Interviewer: The target is a DUF3562 domain-containing protein from Nocardia: MRDDEDTQIQFALERLIRRHPEVPPSRVAGVVAQAREVFVDAKVRNFVPLLIERRAALELAAMSGVQSVPAHP

The starting binder is a nanobody, numbered sequentially along its chain: EVQLVESGGGVVQPGRSLRLSCAASGFFIDAYAMHWVRQAPGKGLEWIGNINFGGITKYNPSLKSLVTISRDDSTNTLYLQMNSLRAEDTAIYYCARQLFLSTVLDYWGKGTLVTVSS

Predicted structure:
Amino acid sequence: MRDDEDTQIQFALERLIRRHPEVPPSRVAGVVAQAREVFVDAKVRNFVPLLIERRAALELAAMSGVQSVPAHP
Amino acid sequence: EVQLVESGGGVVQPGRSLRLSCAASGFFIDAYAMHWVRQAPGKGLEWIGNINFGGITKYNPSLKSLVTISRDDSTNTLYLQMNSLRAEDTAIYYCARQLFLSTVLDYWGKGTLVTVSS
Repeated sequence: MRDDEDTQIQFALERLIRRHPEVPPSRVAGVVAQAREVFVDAKVRNFVPLLIERRAALELAAMSGVQSVPAHP
Repeated sequence: EVQLVESGGGVVQPGRSLRLSCAASGFFIDAYAMHWVRQAPGKGLEWIGNINFGGITKYNPSLKSLVTISRDDSTNTLYLQMNSLRAEDTAIYYCARQLFLSTVLDYWGKGTLVTVSS
């Protein structure tokens, strides 16, 4: 259970590193670590790795110099 | 596939210095906390220290003045500098990766033997 959550967060880190080759891996790790702090007290843990990844992805997109504000469908 | 390969061990005289290397593949070393651990013959594991993804080092207090951990992100290599070697430093030296944001060491190298002998 706990090992599975940690493993899923690590997989999320690795996916984000691959998706953001312009960002140093240590900085991606920092963003993921910060995102994890948001969910440290979450009651339902099943979605925590997914929520961490989504939050970190948004933060990384903002850092990469996206010229326009994303339009959401 | 994650691999960790230690090198630089050998026979060295007391009072000398030695630098060990740990070549990592399958992951970026600067994204993880990386550890050095040693095991003297017939003894348990002794933690030497680590370097986290932010580059901050921490050391076993009993070894702090004798060792330095560093890394080279461009070569994906972890280093252990050991100074003023003594016979009690004879051990197999391992590098290990910490599972991200966990206390578990999930991958270990095969180790490199350092023998300090006059």

Designer: All structures and binding outcomes here are computed predictions, not measurements.

Interviewer: The binder's Leu99 rests against target Asp6 and Gln10. Does swapping leucine 99 to lysine weaken or strengthen binding?

Designer: It strengthens predicted binding, and this mutant becomes the incumbent, the design to beat. Lys99 contacts target Asp6 and Thr7, hydrogen bonding to the latter. Leucine may simply fit this polar patch poorly, so the new bond need not be the cause.

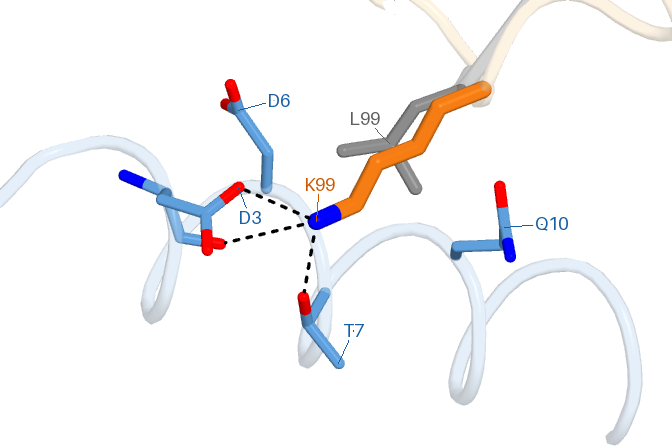
Leucine 99 to lysine, with the old side chain gray, the new one orange, and target Asp3, Asp6, Thr7 and Gln10 blue. Only one of the repeated predictions is pictured each time, with dashes for its possible hydrogen bonds; the text goes by what most predictions agree on, which may be fewer bonds.

Interviewer: Binder Asp30 touches target Pro25 and hydrogen bonds to Ser26, while binder Arg97 grazes target Gln10. Do aspartate 30 to glutamate and arginine 97 to lysine make a better or worse binder?

Designer: A better one, by prediction, and both carry forward. Glu30 keeps the same contacts, Lys97 hydrogen bonds to target Gln10, and binder Tyr32 now reaches target Leu13. Those additions may help, but neither swap can be credited alone.

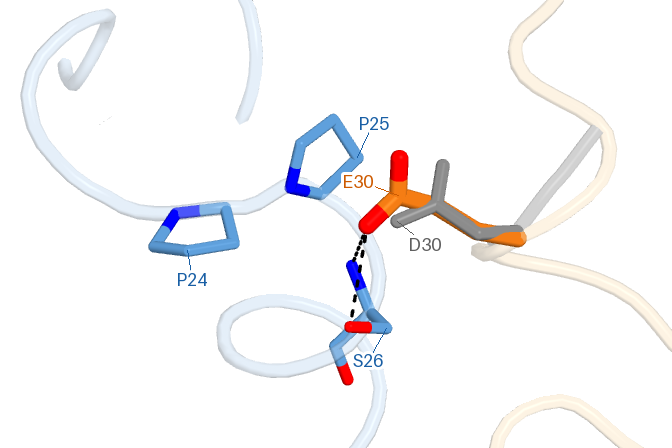
Aspartate 30 to glutamate, beside target Pro24, Pro25 and Ser26.

Interviewer: Binder Phe28 lies against target Ile17 and Pro25, binder Ala33 has no lasting contact, and binder Ser102 brushes target Asp6. Phenylalanine 28 to tyrosine, alanine 33 to asparagine and serine 102 to threonine: keep or toss?

Designer: Either. Predicted binding is about the same, so the incumbent stays. Tyr28 retains both partners, Asn33 remains out of contact, and Thr102 settles against target Asp6 with no evident net gain.

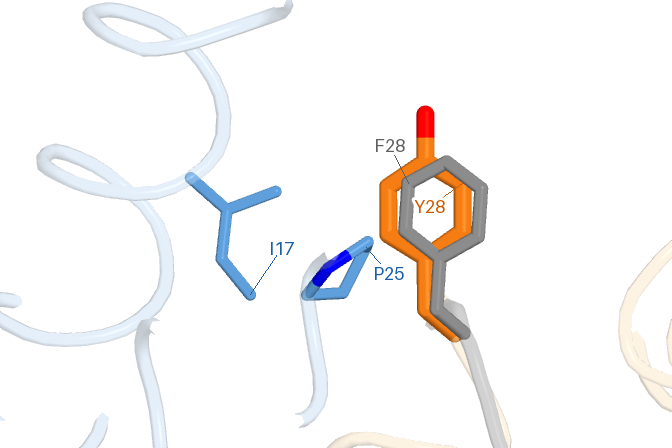
Phenylalanine 28 to tyrosine, beside target Ile17 and Pro25.

Interviewer: Say whether phenylalanine 28 to tyrosine alone, at that contact with target Ile17 and Pro25, raises binding.

Designer: It doesn't; modelled binding is flat, and Phe28 stays. Either ring covers the same nonpolar patch, so the hydroxyl seems to add little.

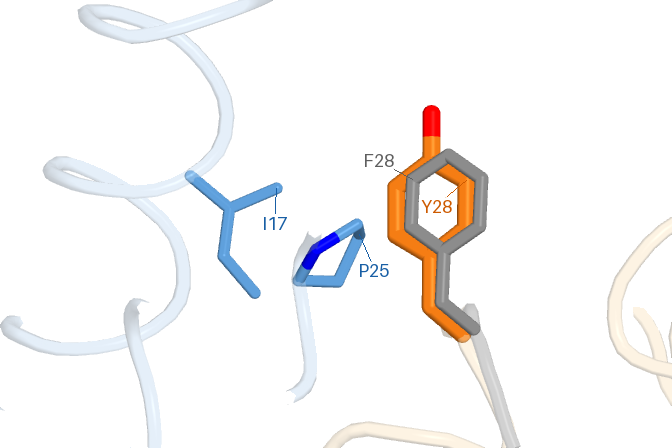
The single swap of phenylalanine 28 to tyrosine, with target Ile17 and Pro25.

Interviewer: Beyond that patch, binder Tyr32 contacts target Gln10 and Leu13 and hydrogen bonds to Glu14. Binder Phe53 covers target Ala29, Gly30 and Ala33. Do phenylalanine 28 to glycine, tyrosine 32 to aspartate and phenylalanine 53 to methionine weaken or strengthen binding?

Designer: They weaken predicted binding sharply, and the mutant cannot be placed reliably. Losing three rings probably removes much of the packing, and Asp32 might repel target Glu14, but the effects are inseparable.

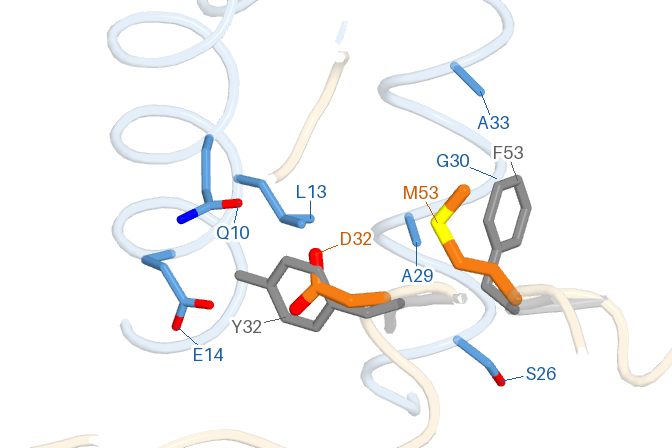
Phenylalanine 53 to methionine and tyrosine 32 to aspartate, overlaid on the earlier pose near target Gln10, Leu13, Glu14 and Ala29.

Interviewer: Binder Asp106 only skims target Gln10. Does aspartate 106 to tyrosine make a better or worse binder?

Designer: A far worse one in the prediction. Tyr106 gains a hydrogen bond to target Gln10, so the contacts don't explain it. Perhaps aspartate helps shape the binder's CDR3 loop.

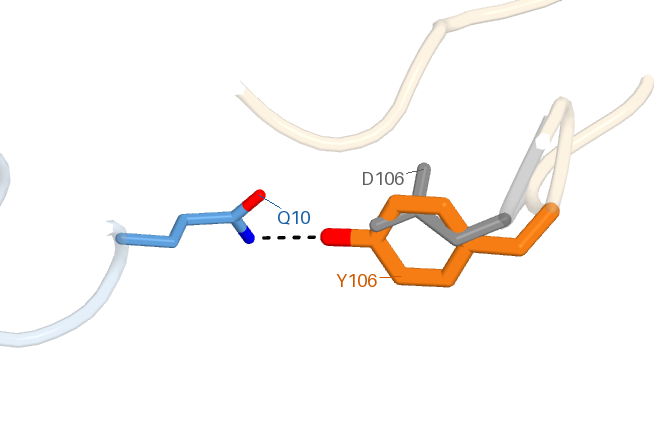
Aspartate 106 to tyrosine, beside target Gln10.

Interviewer: Binder Lys97 hydrogen bonds to target Gln10, binder Ser102 brushes target Asp6, and binder Val104 has no regular partner. Lysine 97 to arginine, serine 102 to threonine and valine 104 to isoleucine: keep or toss?

Designer: Either. Computed binding is comparable, and the incumbent stands. Arg97 loses the hydrogen bond, Thr102 leans on target Asp6, and Ile104 stays uninvolved. The changes may cancel, or each may matter little.

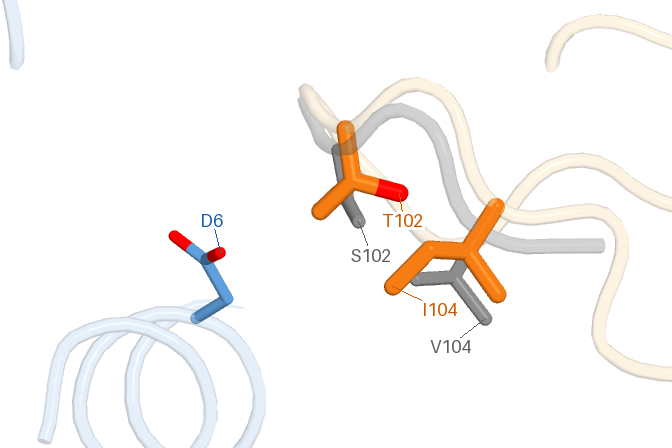
Serine 102 to threonine and valine 104 to isoleucine, with target Asp6.

Interviewer: Binder Phe28 meets target Ile17 and Pro25, binder Phe53 meets target Ala29, Gly30 and Ala33, and binder Thr103 makes no consistent contact. Say whether phenylalanine 28 to valine, phenylalanine 53 to leucine and threonine 103 to glutamine raise binding.

Designer: They don't; predicted binding falls steeply. Val28 keeps its partners and Gln103 finds none, while Leu53 merely grazes target Ser26 and Ala29. Binder Ala31 loses target Pro25, though binder Tyr32 gains packing against target Glu14. Thinner coverage around target Ala29 is a plausible cause, but no swap is isolated.

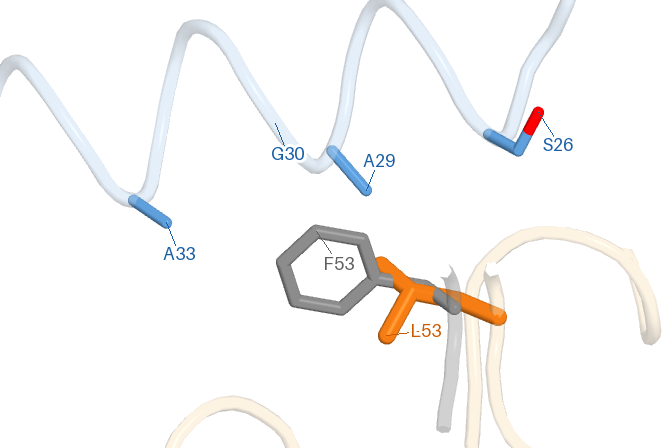
Phenylalanine 53 to leucine, with target Ser26, Ala29, Gly30 and Ala33.

Interviewer: Binder Phe100 nestles among target Ile9, Gln10, Leu13, Ala29 and Val32, its backbone hydrogen bonding to that glutamine. Does phenylalanine 100 to tyrosine weaken or strengthen binding?

Designer: It greatly weakens modelled binding, leaving no trustworthy pose. Only a hydroxyl is added, which suggests this largely nonpolar pocket between helices lacks the room or a polar partner for it.

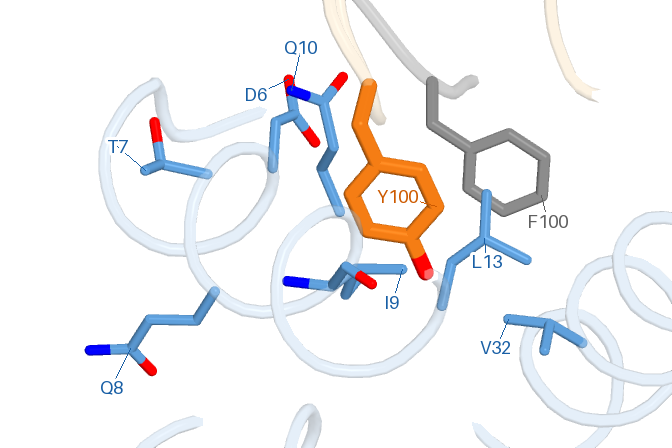
Phenylalanine 100 to tyrosine, overlaid on the earlier pose among target Ile9, Gln10, Leu13 and Val32.

Interviewer: Binder Phe53 covers the area around target Ala29, binder Leu101 contacts target Ala33 and Arg36, and binder Ser102 skims target Asp6. Do phenylalanine 53 to leucine, leucine 101 to valine and serine 102 to aspartate make a better or worse binder?

Designer: A much worse one, as computed, with no dependable placement. The smaller side chains may fall short of the helix, and Asp102 could repel target Asp6. Any of these might contribute.

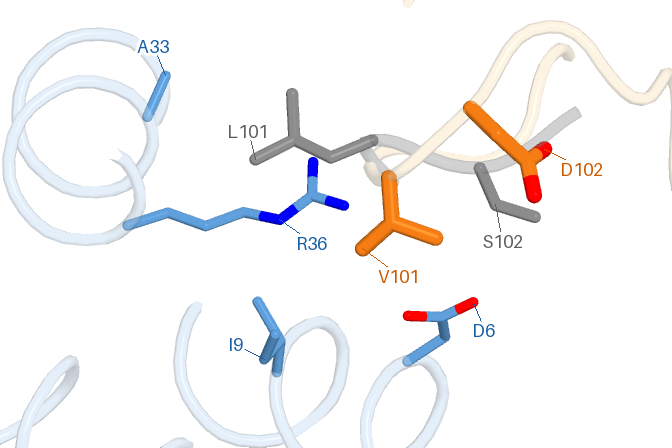
Leucine 101 to valine and serine 102 to aspartate, with target Asp6, Ile9, Ala33 and Arg36.

Interviewer: Binder Ala33 and Gly54 have no stable contacts. Binder Lys99 touches target Asp6 and hydrogen bonds to target Thr7 and the Asp3 backbone. Alanine 33 to asparagine, glycine 54 to glutamine and lysine 99 to valine: keep or toss?

Designer: Keep; predicted binding improves, and all three join the incumbent. Yet Asn33 and Gln54 don't engage the target, and Val99 only brushes target Asp6 and Gln10. The contacts leave the gain unexplained, though lysine's hydrogen bonds appear dispensable in this combination.

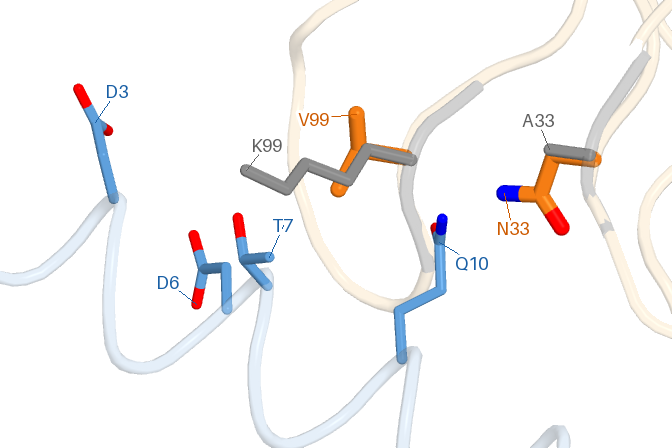
Lysine 99 to valine and alanine 33 to asparagine, with target Asp3, Asp6, Thr7 and Gln10.

Interviewer: Binder Glu30 and Ala31 both touch target Pro25, and Glu30 hydrogen bonds to target Ser26. Say whether glutamate 30 to tyrosine and alanine 31 to aspartate raise binding.

Designer: They don't; expected binding drops heavily, and the pose is uncertain. Tyrosine may be too bulky there, or aspartate may bury a charge against the proline.

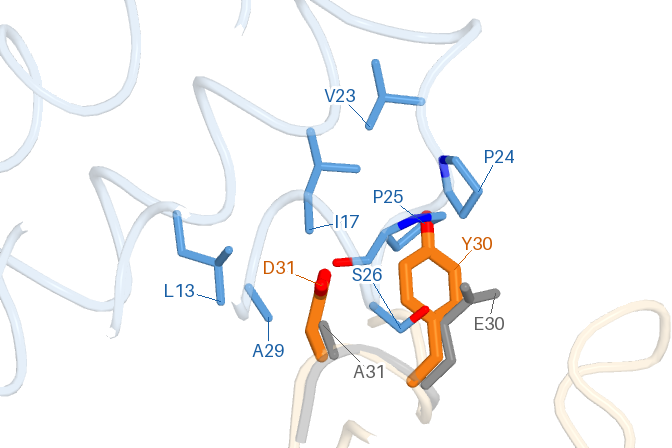
Glutamate 30 to tyrosine and alanine 31 to aspartate, overlaid on the earlier pose near target Ile17, Pro25 and Ser26.

Interviewer: At that same contact with target Pro25, does alanine 31 to leucine alone weaken or strengthen binding?

Designer: It weakens predicted binding severely, and no convincing pose emerges. Since leucine is also nonpolar, the likely problem is size: there may be room for little beyond a methyl group.

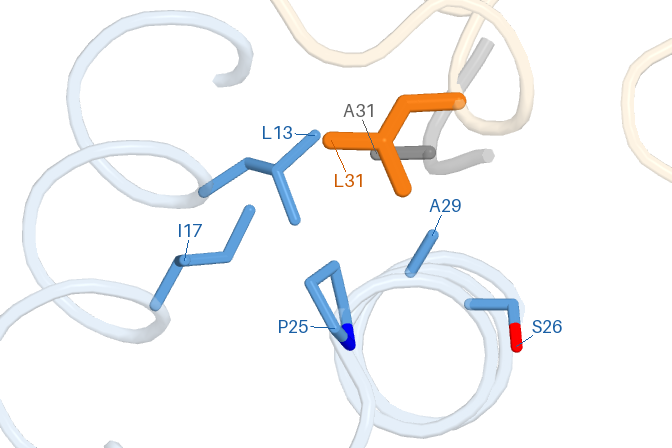
Alanine 31 to leucine, with target Leu13, Ile17, Pro25, Ser26 and Ala29.

Interviewer: Binder Glu30 hydrogen bonds to target Ser26, binder Tyr32 to target Glu14, and binder Leu101 rests on target Ala33 and Arg36. Do glutamate 30 to methionine, tyrosine 32 to tryptophan and leucine 101 to tryptophan make a better or worse binder?

Designer: A far worse one is predicted, with its position unresolved. Lost hydrogen bonds and crowding by the tryptophans are both possible reasons.

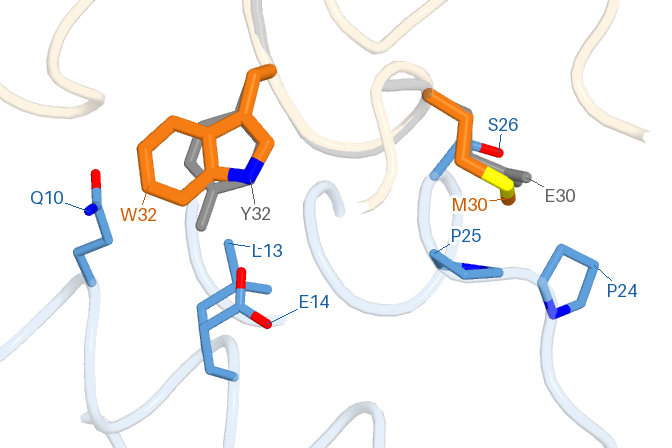
Tyrosine 32 to tryptophan and glutamate 30 to methionine, overlaid on the earlier pose near target Leu13, Glu14, Pro25 and Ser26.

Interviewer: Binder Ala31 sits on target Pro25, binder Tyr32 meets target Gln10, Leu13 and Glu14, and binder Val99 grazes target Asp6 and Gln10. Alanine 31 to leucine, tyrosine 32 to histidine and valine 99 to glutamine: keep or toss?

Designer: Toss; computed binding worsens greatly, again without a reliable pose. Leu31 causes a large loss by itself, so this says little about the other swaps.

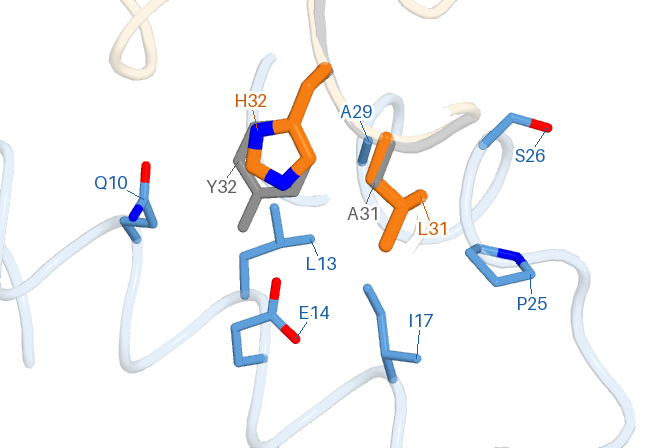
Alanine 31 to leucine and tyrosine 32 to histidine, overlaid on the earlier pose near target Gln10, Leu13, Glu14 and Pro25.

Interviewer: Binder Glu30 lies against target Pro25 and Ser26, hydrogen bonding to the serine's side chain and backbone. Say whether glutamate 30 to serine raises binding.

Designer: It doesn't; predicted binding is level, so Glu30 stays. Ser30 makes only glancing contact with both residues, suggesting those hydrogen bonds contribute little overall.

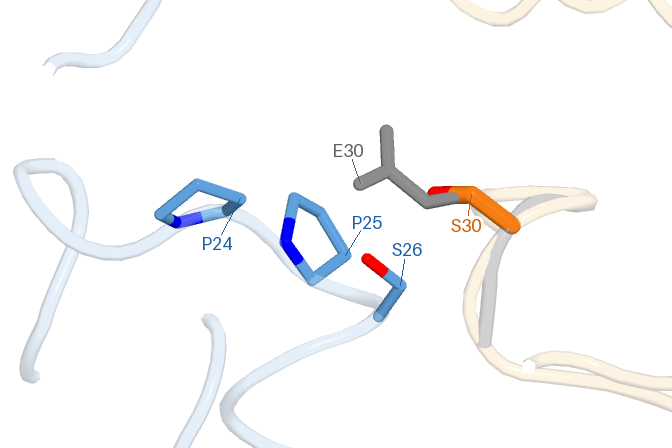
Glutamate 30 to serine, beside target Pro24, Pro25 and Ser26.

Interviewer: Which design comes out best?

Designer: The one carrying aspartate 30 to glutamate, alanine 33 to asparagine, glycine 54 to glutamine, arginine 97 to lysine and leucine 99 to valine. It is predicted to bind far better than the start, with a confidently modelled interface.

Its sequence is: EVQLVESGGGVVQPGRSLRLSCAASGFFIEAYNMHWVRQAPGKGLEWIGNINFQGITKYNPSLKSLVTISRDDSTNTLYLQMNSLRAEDTAIYYCAKQVFLSTVLDYWGKGTLVTVSS

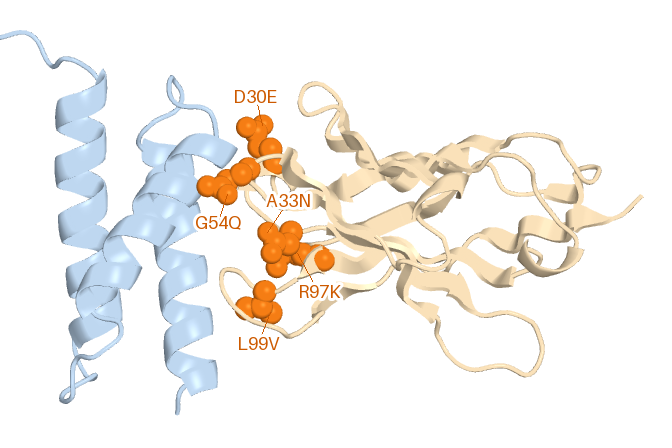
The whole final complex, with the target pale blue, the binder pale orange, and side chains that differ from the start as orange spheres.

Interviewer: What does this target want from a binder?

Designer: The predictions favor closely fitted nonpolar side chains against its helices. The clearest cases are binder Phe100, in the pocket around target Leu13 and Val32, and little Ala31 against target Pro25. They also favor retaining binder Asp106, despite its slight contact.

Binder position 28 accepts phenylalanine or tyrosine over target Ile17 and Pro25. Binder Tyr32 offers a ring and a hydrogen bond to target Glu14, while binder Phe53 and Leu101 cover the helix from target Ala29 to Arg36. Those three look worth preserving, though the evidence comes only from combined swaps. Binder positions 30, 97, 99 and 102 allow some variation, and extra hydrogen bonds are a poor guide to predicted gains.

The predictions argue against a hydroxyl on the ring at binder position 100, bulk at 31, tyrosine at 106, and shrinking several nonpolar contact residues at once.